Substitutions in a minibinder against a TonB family protein

A loop tryptophan beside a beta strand was the landmark of this site on the TonB family protein of Phenylobacterium sp. Every effect on binding described here came from a structure prediction model, not from an experiment.

Target sequence: MDLIAASLLLQAATASLPGEVAEARWKRVPSAYERALAYPSQASKTRTAGQATLKCKINDIGAPAHCSVHSEAPAGYGFGKALMSLRSKMRFHAPKAGEDPWVLIAVRFDPDPRKALLIH

Starting 64-residue binder: MIEIFAFKFLDGDKVILYPADKPEGMSPEEYLRQIREMMEEFAEVYEEFRREREEEEEEEEEEA

Folding the sequences together gives this model.
Amino acid sequence: MDLIAASLLLQAATASLPGEVAEARWKRVPSAYERALAYPSQASKTRTAGQATLKCKINDIGAPAHCSVHSEAPAGYGFGKALMSLRSKMRFHAPKAGEDPWVLIAVRFDPDPRKALLIH
Amino acid sequence: MIEIFAFKFLDGDKVILYPADKPEGMSPEEYLRQIREMMEEFAEVYEEFRREREEEEEEEEEEA
Repeated sequence: MDLIAASLLLQAATASLPGEVAEARWKRVPSAYERALAYPSQASKTRTAGQATLKCKINDIGAPAHCSVHSEAPAGYGFGKALMSLRSKMRFHAPKAGEDPWVLIAVRFDPDPRKALLIH
Repeated sequence: MIEIFAFKFLDGDKVILYPADKPEGMSPEEYLRQIREMMEEFAEVYEEFRREREEEEEEEEEEA
């Protein structure tokens, strides 16, 4: 009873989130293992967390195309390049006719090695 | 912690956030908190993205 009721409450709470949240847009998400492999070696050696964003046009098969690094922080570790390398591991539902096909993709790189080992 | 998302703007002014996953075992309250933190943390980045898209759409219309 309590586990089933908790699951139903979780779904209702998610549906009432502020702003616009749409969880179903992704068709393929880079795995935790794939993201760990992309982690820049210099940042991994110093356990430096980072983030990056990638501007892509989603094509008619849902693949990111025409991608460019939009931002990265901190600079100098290659987080933008790492995110770019992950674009082939991403798929979205294709844009509908008339829909703006551009998205901004964001990734946080967490240096905790226990998470990388456990997530795979 | 939510590590991967996408942002998209619908016609006009709506921001759509697409979290890639809901982490296993995360409470609904923690999930909502992380969504709000993401919106706040990336606010400047996605506003810049929005301005760029508006300019690009104007250029595309002029070329058409």

The binder's first strand paired with target Leu104, Ala106 and Arg108 and pointed side chains at target Trp26. Its second strand followed target Glu20 to Ala22, and its helix covered target Thr53, Lys55 and His70. Each mutant was compared with the baseline, the best design up to that point.

M1S+I4L+F9Y ranked far better and became the baseline. Binder Leu4 kept isoleucine's contacts with target Trp26, Pro30 and Val107 and added Arg35, whose salt bridge passed from binder Glu3 to Asp21 as the pose shifted. The other two positions made little contact, so leucine's fit was a plausible but unisolated cause.

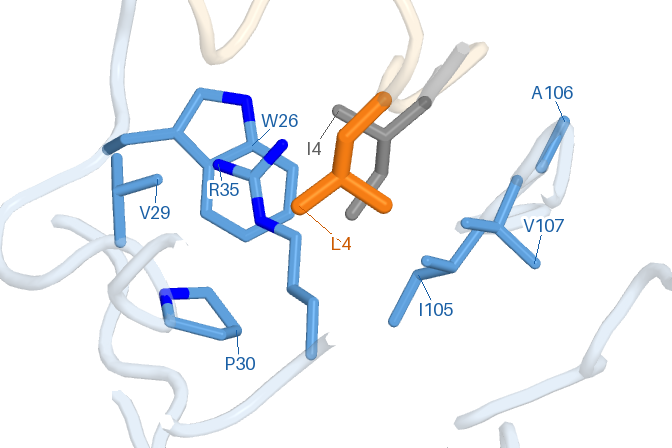
I4L near target Trp26, Pro30, Arg35 and Val107, with the old side chain gray, the new one orange and target residues blue. Each close-up shows one of several predicted models, with close polar atoms joined by dashes; a bond that most other predictions lack is treated as absent in the text.

Predicted affinity decreased sharply with E3K+D21T+L32M+E48R. Binder Lys3 kept the backbone hydrogen bond to target Arg108, but neutral Thr21 lost the bridge to target Arg35, and Arg48 only grazed target His70. The missing charge pair may have contributed.

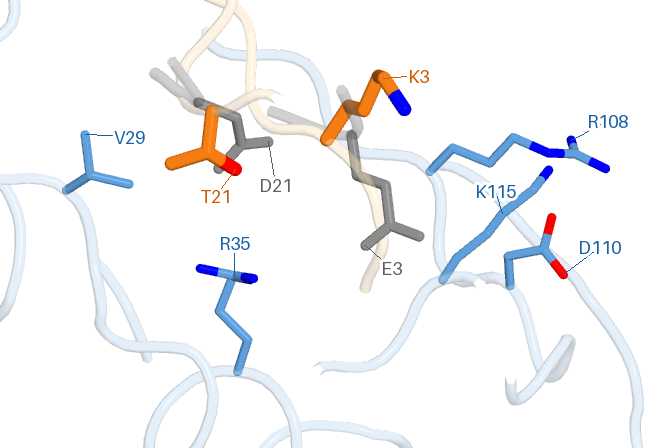
E3K+D21T near target Arg35, Arg108 and Asp110.

E37R+E48F+F49L+E52K ranked far lower. Binder Phe49 had covered target Lys55, Trp102, Val103 and Leu104, whereas the smaller leucine reached only Leu104. Reversing the charge at binder position 52 also removed a salt bridge to target Lys55 and a hydrogen bond to His70.

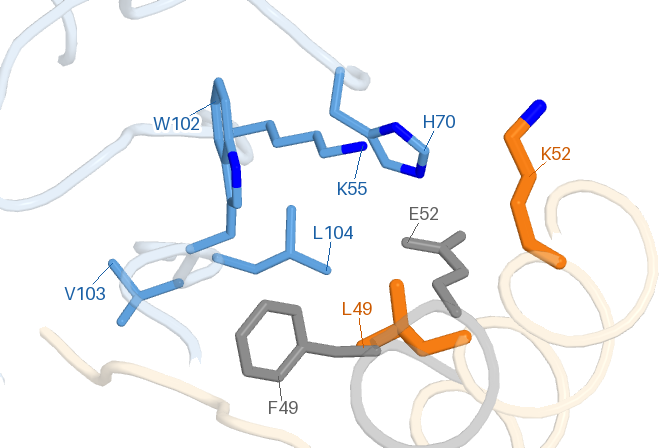
F49L+E52K near target Lys55, His70 and Leu104.

L4W+K8Y+Y18A+A20F ranked far worse, with no reliable pose. Binder Leu4, Tyr18 and Ala20 had all met target Trp26, so resizing them together may have spoiled the fit around that ring.

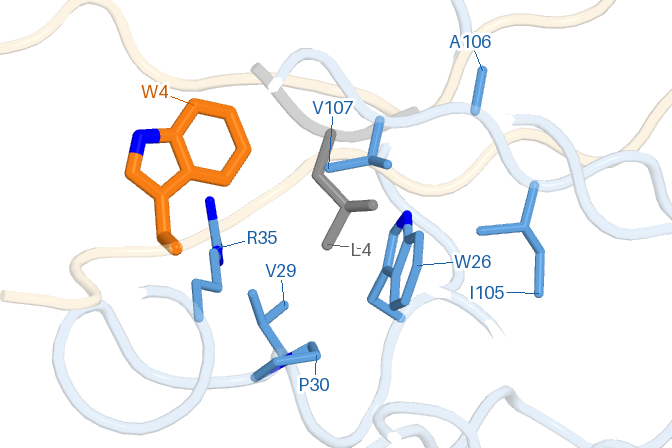
L4W overlaid on the baseline pose, near target Trp26, Pro30 and Val107.

E3K+A6M+Y46M+F49W was expected to hurt greatly and could not be placed confidently. Binder Ala6 had faced target Trp26 and Phe92, and binder Phe49 had lain across the target's sheet. Both grew, but no new contacts were available to explain the result.

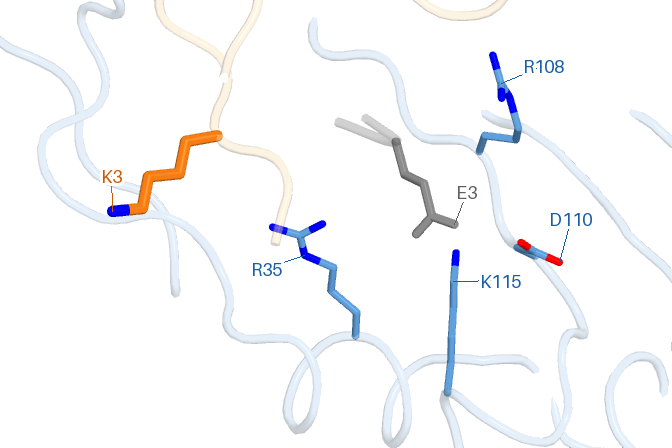
E3K overlaid on the baseline pose, near target Arg108, Asp110 and Lys115.

The K22F+Y31R+R36F+V45H mutant ranked lower. Binder position 36 traded a hydrogen bond to target Ser16 for packing against Leu9. Binder His45 kept valine's contact with target Thr53 but lost Ser71, perhaps because a compact side chain sat better there.

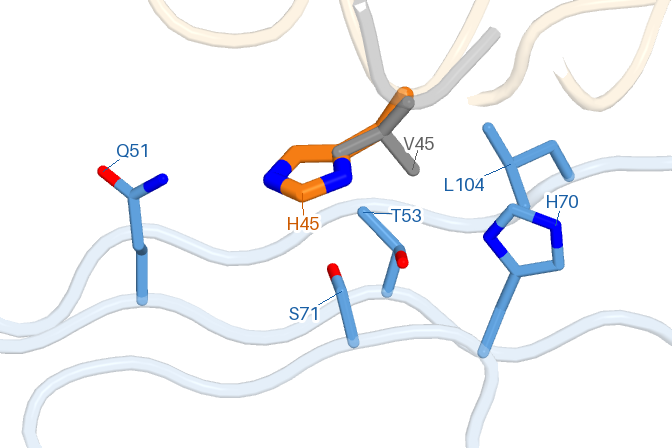
V45H near target Thr53, His70 and Ser71.

With A6H+L17H+E56H, predicted affinity decreased steeply and the pose became uncertain. The substitutions put a polar ring where binder Ala6 had met target Trp26 and Phe92, and removed the acid paired with target Lys55. Either could have mattered, as could altering binder Leu17 in the second strand.

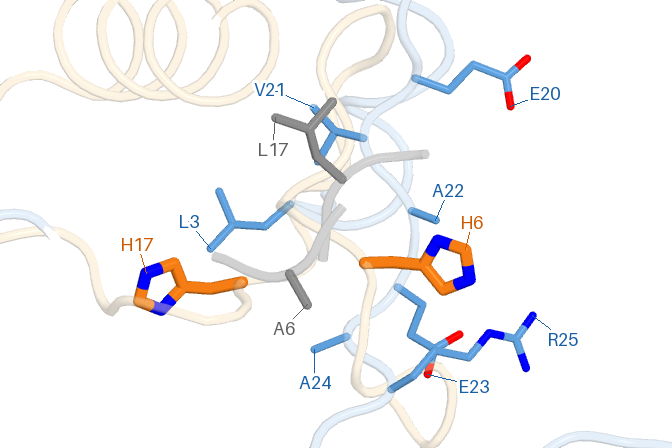
A6H+L17H overlaid on the baseline pose, near target Glu20, Ala22 and Arg25.

E3Y+L4M+Y31D+R36H ranked much worse. Binder Met4 kept leucine's contacts and added target Met90, yet the pose moved, binder position 36 lost its hydrogen bond to target Ser16, and binder Tyr18 left target Arg25. The extra reach apparently did not compensate.

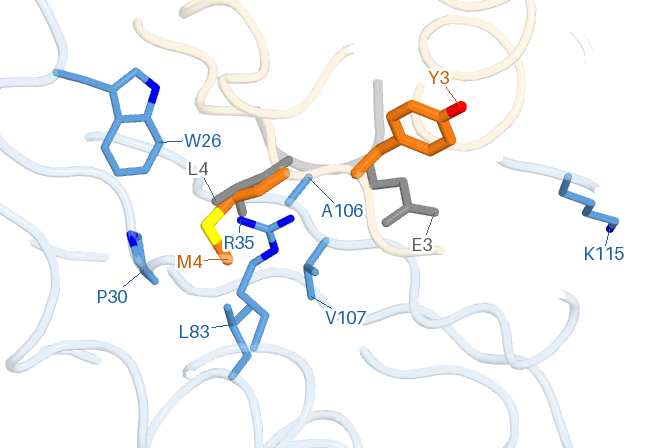
E3Y+L4M near target Trp26, Pro30, Arg35 and Val107.

E3R+L4E+E48L ranked far lower and gave no dependable pose. A carboxylate replacing binder Leu4 among target Trp26, Pro30 and Val107 would be costly to bury, making it a likely contributor.

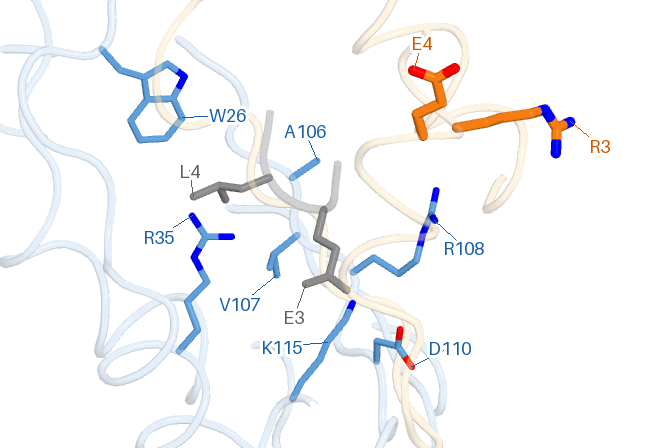
E3R+L4E overlaid on the baseline pose, near target Trp26, Val107 and Arg108.

K8R+K14R+L17G+A43R ranked higher and was carried forward. Binder Arg8 kept the bridge to target Glu99 and hydrogen-bonded to the backbone of His93 instead of Asp100. In the shifted pose, binder Tyr9 met target Asp100 and binder Gln34 met target Leu118. However, binder position 14 lost its bridge to target Glu20, and position 17 its backbone bonds to target Glu20 and Ala22. These mixed changes did not clearly explain the gain.

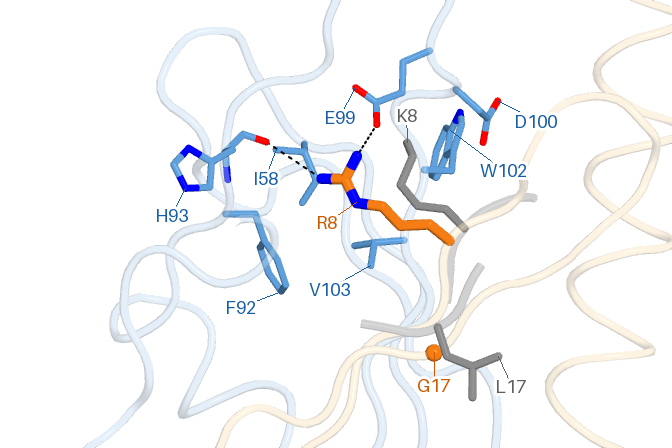
K8R+L17G with target Phe92, His93, Glu99 and Asp100.

A large decrease in predicted affinity followed P23R+L32K+F49H+E56M. Binder His49, smaller and more polar than phenylalanine, held target Lys55 and Leu104 but lost Trp102 and Val103. Binder Met56 could not form the salt bridge to target Lys55, and Arg23 gave up proline's contact with target Leu118.

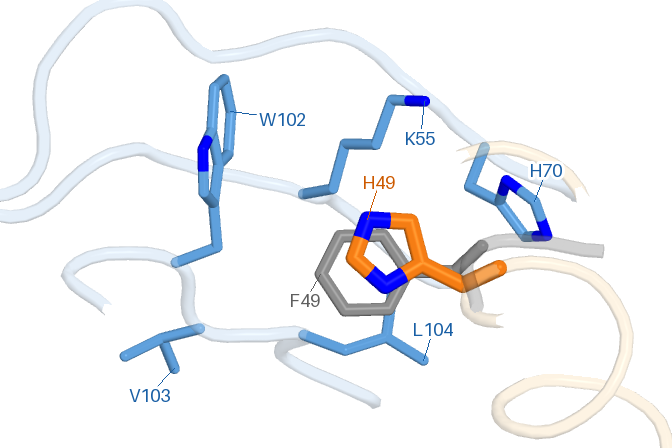
F49H near target Lys55, Trp102, Val103 and Leu104.

L32E+E41V+Y46L ranked about level and was not kept. Binder Val41 gave up the salt bridge to target Arg108, while the other two positions had only brushed the target. That bridge seemed dispensable, unless another substitution offset its loss.

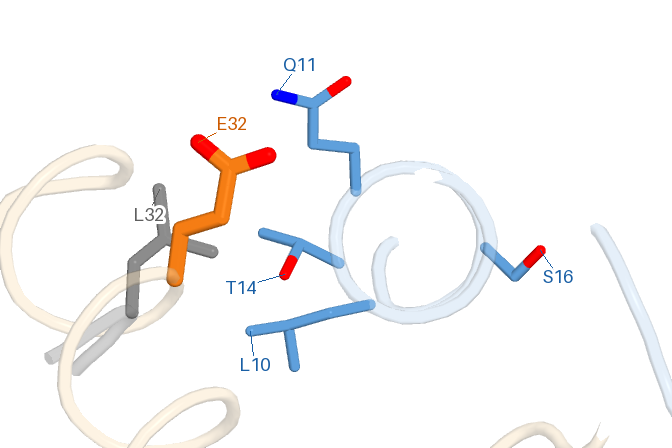
L32E near target Leu10, Gln11 and Ser16.

S1M+V15F+Y46L+E48K was expected to hurt. Binder Ser1 had bonded to the backbone of target Asp110 and touched Ala116. Methionine did neither, and binder Ile2 lost target Arg35 and Tyr39. Binder Lys48 still rested against target His70, so the loosened N-terminus was the likelier cause.

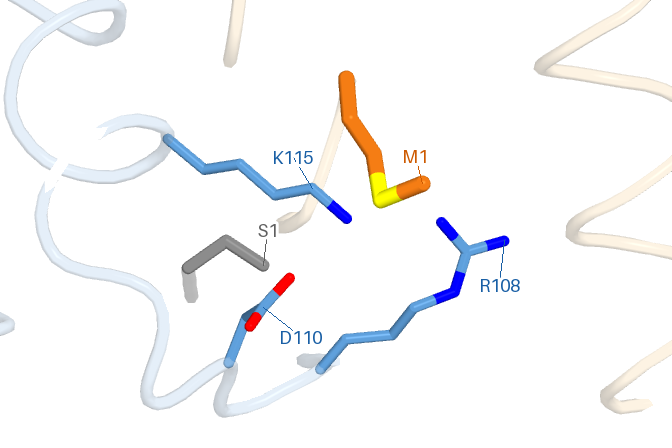
S1M near target Arg108, Asp110 and Lys115, with the old binder overlaid on the new pose.

L4F+F7V+E48Y ranked far worse, leaving the binder's placement unresolved. A rigid ring at binder position 4 may have fitted poorly beside target Trp26, while valine at position 7 probably offered target Leu104 less cover than phenylalanine had.

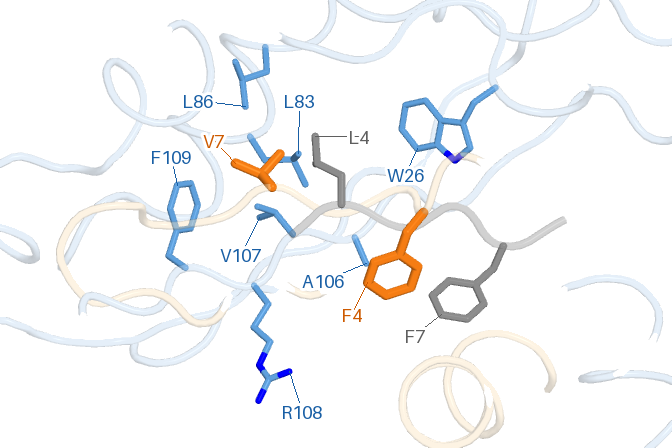
L4F+F7V overlaid on the baseline pose, near target Trp26, Ala106 and Val107.

Predicted affinity increased with A6L+L32E+E41R+E48K, which became the baseline. Binder Leu6 kept target Trp26 and Phe92 and extended to Arg25 and Val103. Binder Arg41 lay against target Gln51 and Arg108 despite the like charge, and Glu32 met target Ser16. As the pose moved, binder Glu3 gained a bridge to target Lys115, while Ser1 released target Asp110. Fuller packing at position 6 was an attractive explanation, although no mutant tested it alone.

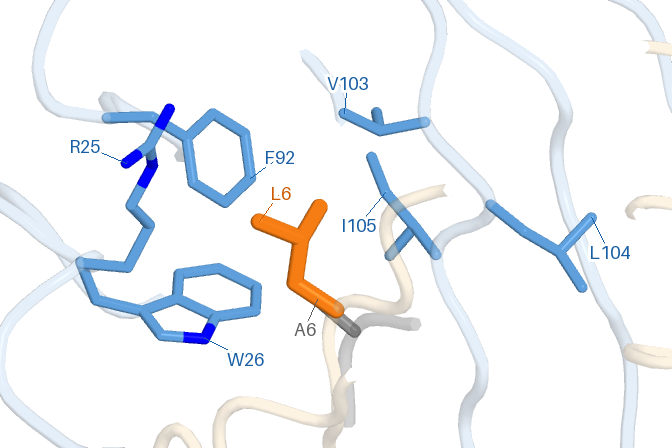
A6L near target Arg25, Trp26, Phe92 and Val103.

G17L+Y31L+R41E+V45P ranked much lower, despite restoring the bridge to target Arg108. In the baseline, binder Gly17 had regained the backbone bonds to target Glu20 and Ala22; with leucine they disappeared. Binder Leu31 lost tyrosine's contact with target Leu17, and binder Pro45 lost target Ser71 and may have distorted the helix.

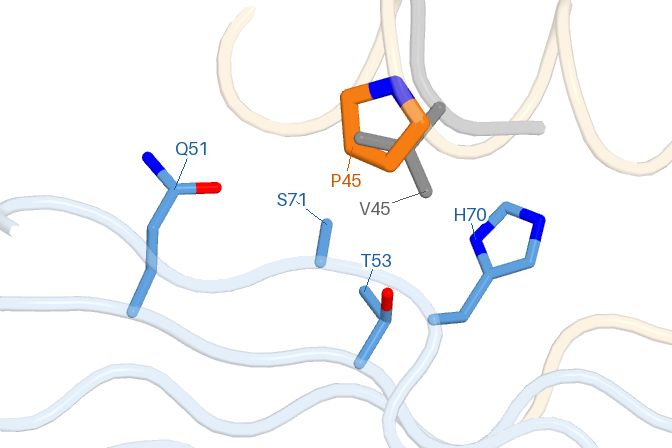
V45P near target Thr53 and Ser71, with the old binder overlaid on the new pose.

P28E+Y31L+M39F+E59A was expected to hurt severely. Binder Tyr31 and Met39 had rested on target Leu17 and Val21, respectively, and neither replacement held a contact. This suggested that the helix had helped secure that target loop.

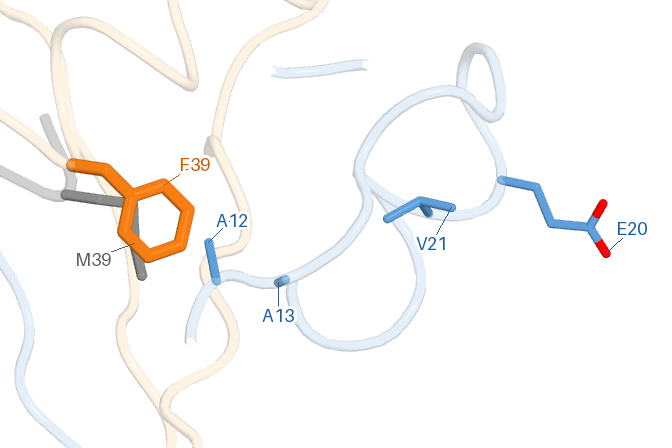
M39F near target Glu20 and Val21.

The F5D+R14K+V45Q+F49H mutant ranked far worse and had no trustworthy pose. Aspartate, a poor strand former, may have weakened the pairing of binder position 5 with target Ala106, while positions 45 and 49 turned more polar where they had covered the target's sheet.

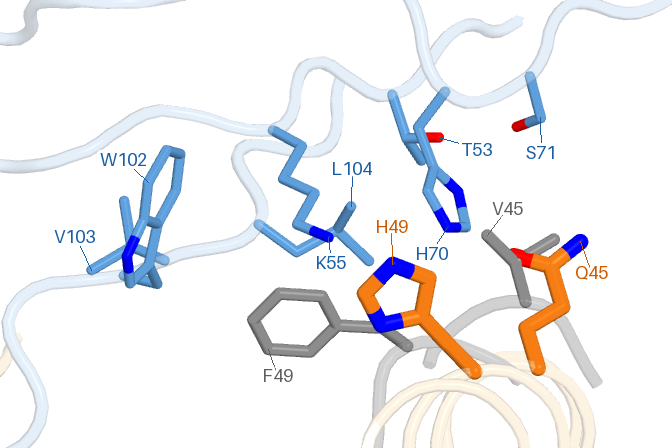
V45Q+F49H overlaid on the baseline pose, near target Thr53, Lys55 and Leu104.

R14H+G17L+A20Y+P28S decreased predicted affinity greatly. Binder Leu17 again lacked the backbone pairing, and position 20 left target Trp26 and Val29 for Leu117 and Leu118, possibly because tyrosine was too bulky. Leucine had paired normally in the starting design, so its effect probably depended on context.

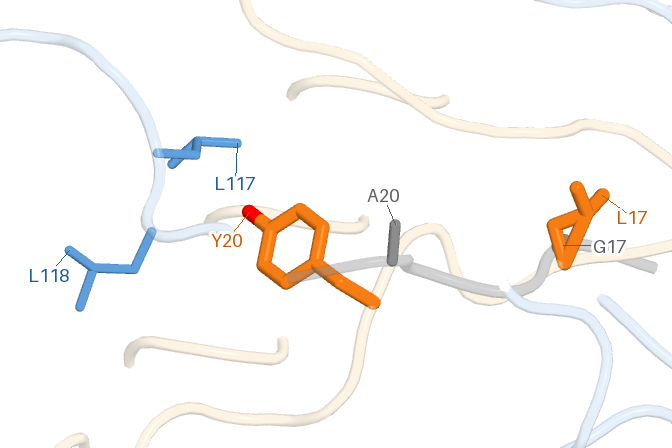
G17L+A20Y with target Leu117 and Leu118, the old binder overlaid on the new pose.

The best design combined M1S+I4L+F9Y, K8R+K14R+L17G+A43R and A6L+L32E+E41R+E48K. It ranked far better than the start and had a confidently predicted interface.

Final sequence: SIELFLFRYLDGDRVIGYPADKPEGMSPEEYERQIREMMERFREVYEKFRREREEEEEEEEEEA

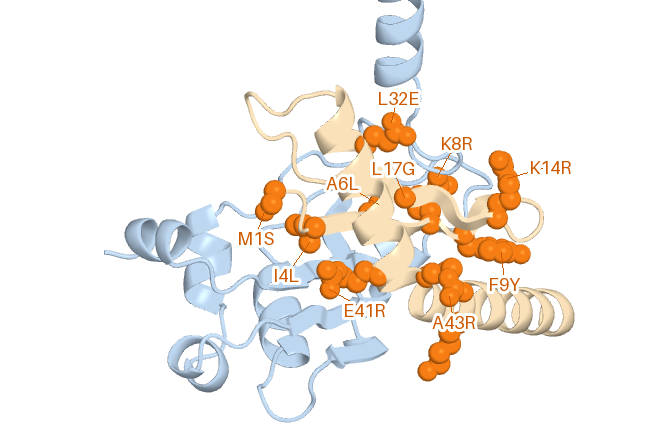
The whole final complex, with the target pale blue, the binder pale orange and side chains that differ from the start as orange spheres.

The predictions favored a binder that paired backbone to backbone along two edges, through positions 3, 5 and 7 with target Arg108, Ala106 and Leu104, and through position 17 with target Glu20 and Ala22. Around target Trp26 they favored leucines at binder positions 4 and 6, Tyr18 and a small Ala20. On the binder's helix they favored Phe42, compact Val45 and Phe49 over the sheet, with Tyr31 and Met39 against the target's loop. At the rim, binder Glu3, Arg8, Asp21, Arg53 and Glu56 complemented target Lys115, Glu99, Arg35, Asp100 and Lys55, respectively, whereas binder positions 41 and 48 tolerated either charge.

Because substitutions always came in groups, what to avoid remained an inference. The predictions disfavored mutants with an aromatic, acid or methionine at binder position 4, histidine or methionine at 6, a large ring at 20, proline or a polar residue at 45, or any tested replacement for Glu3 or Phe49, along with those that removed the acids facing target Arg35 and Lys55.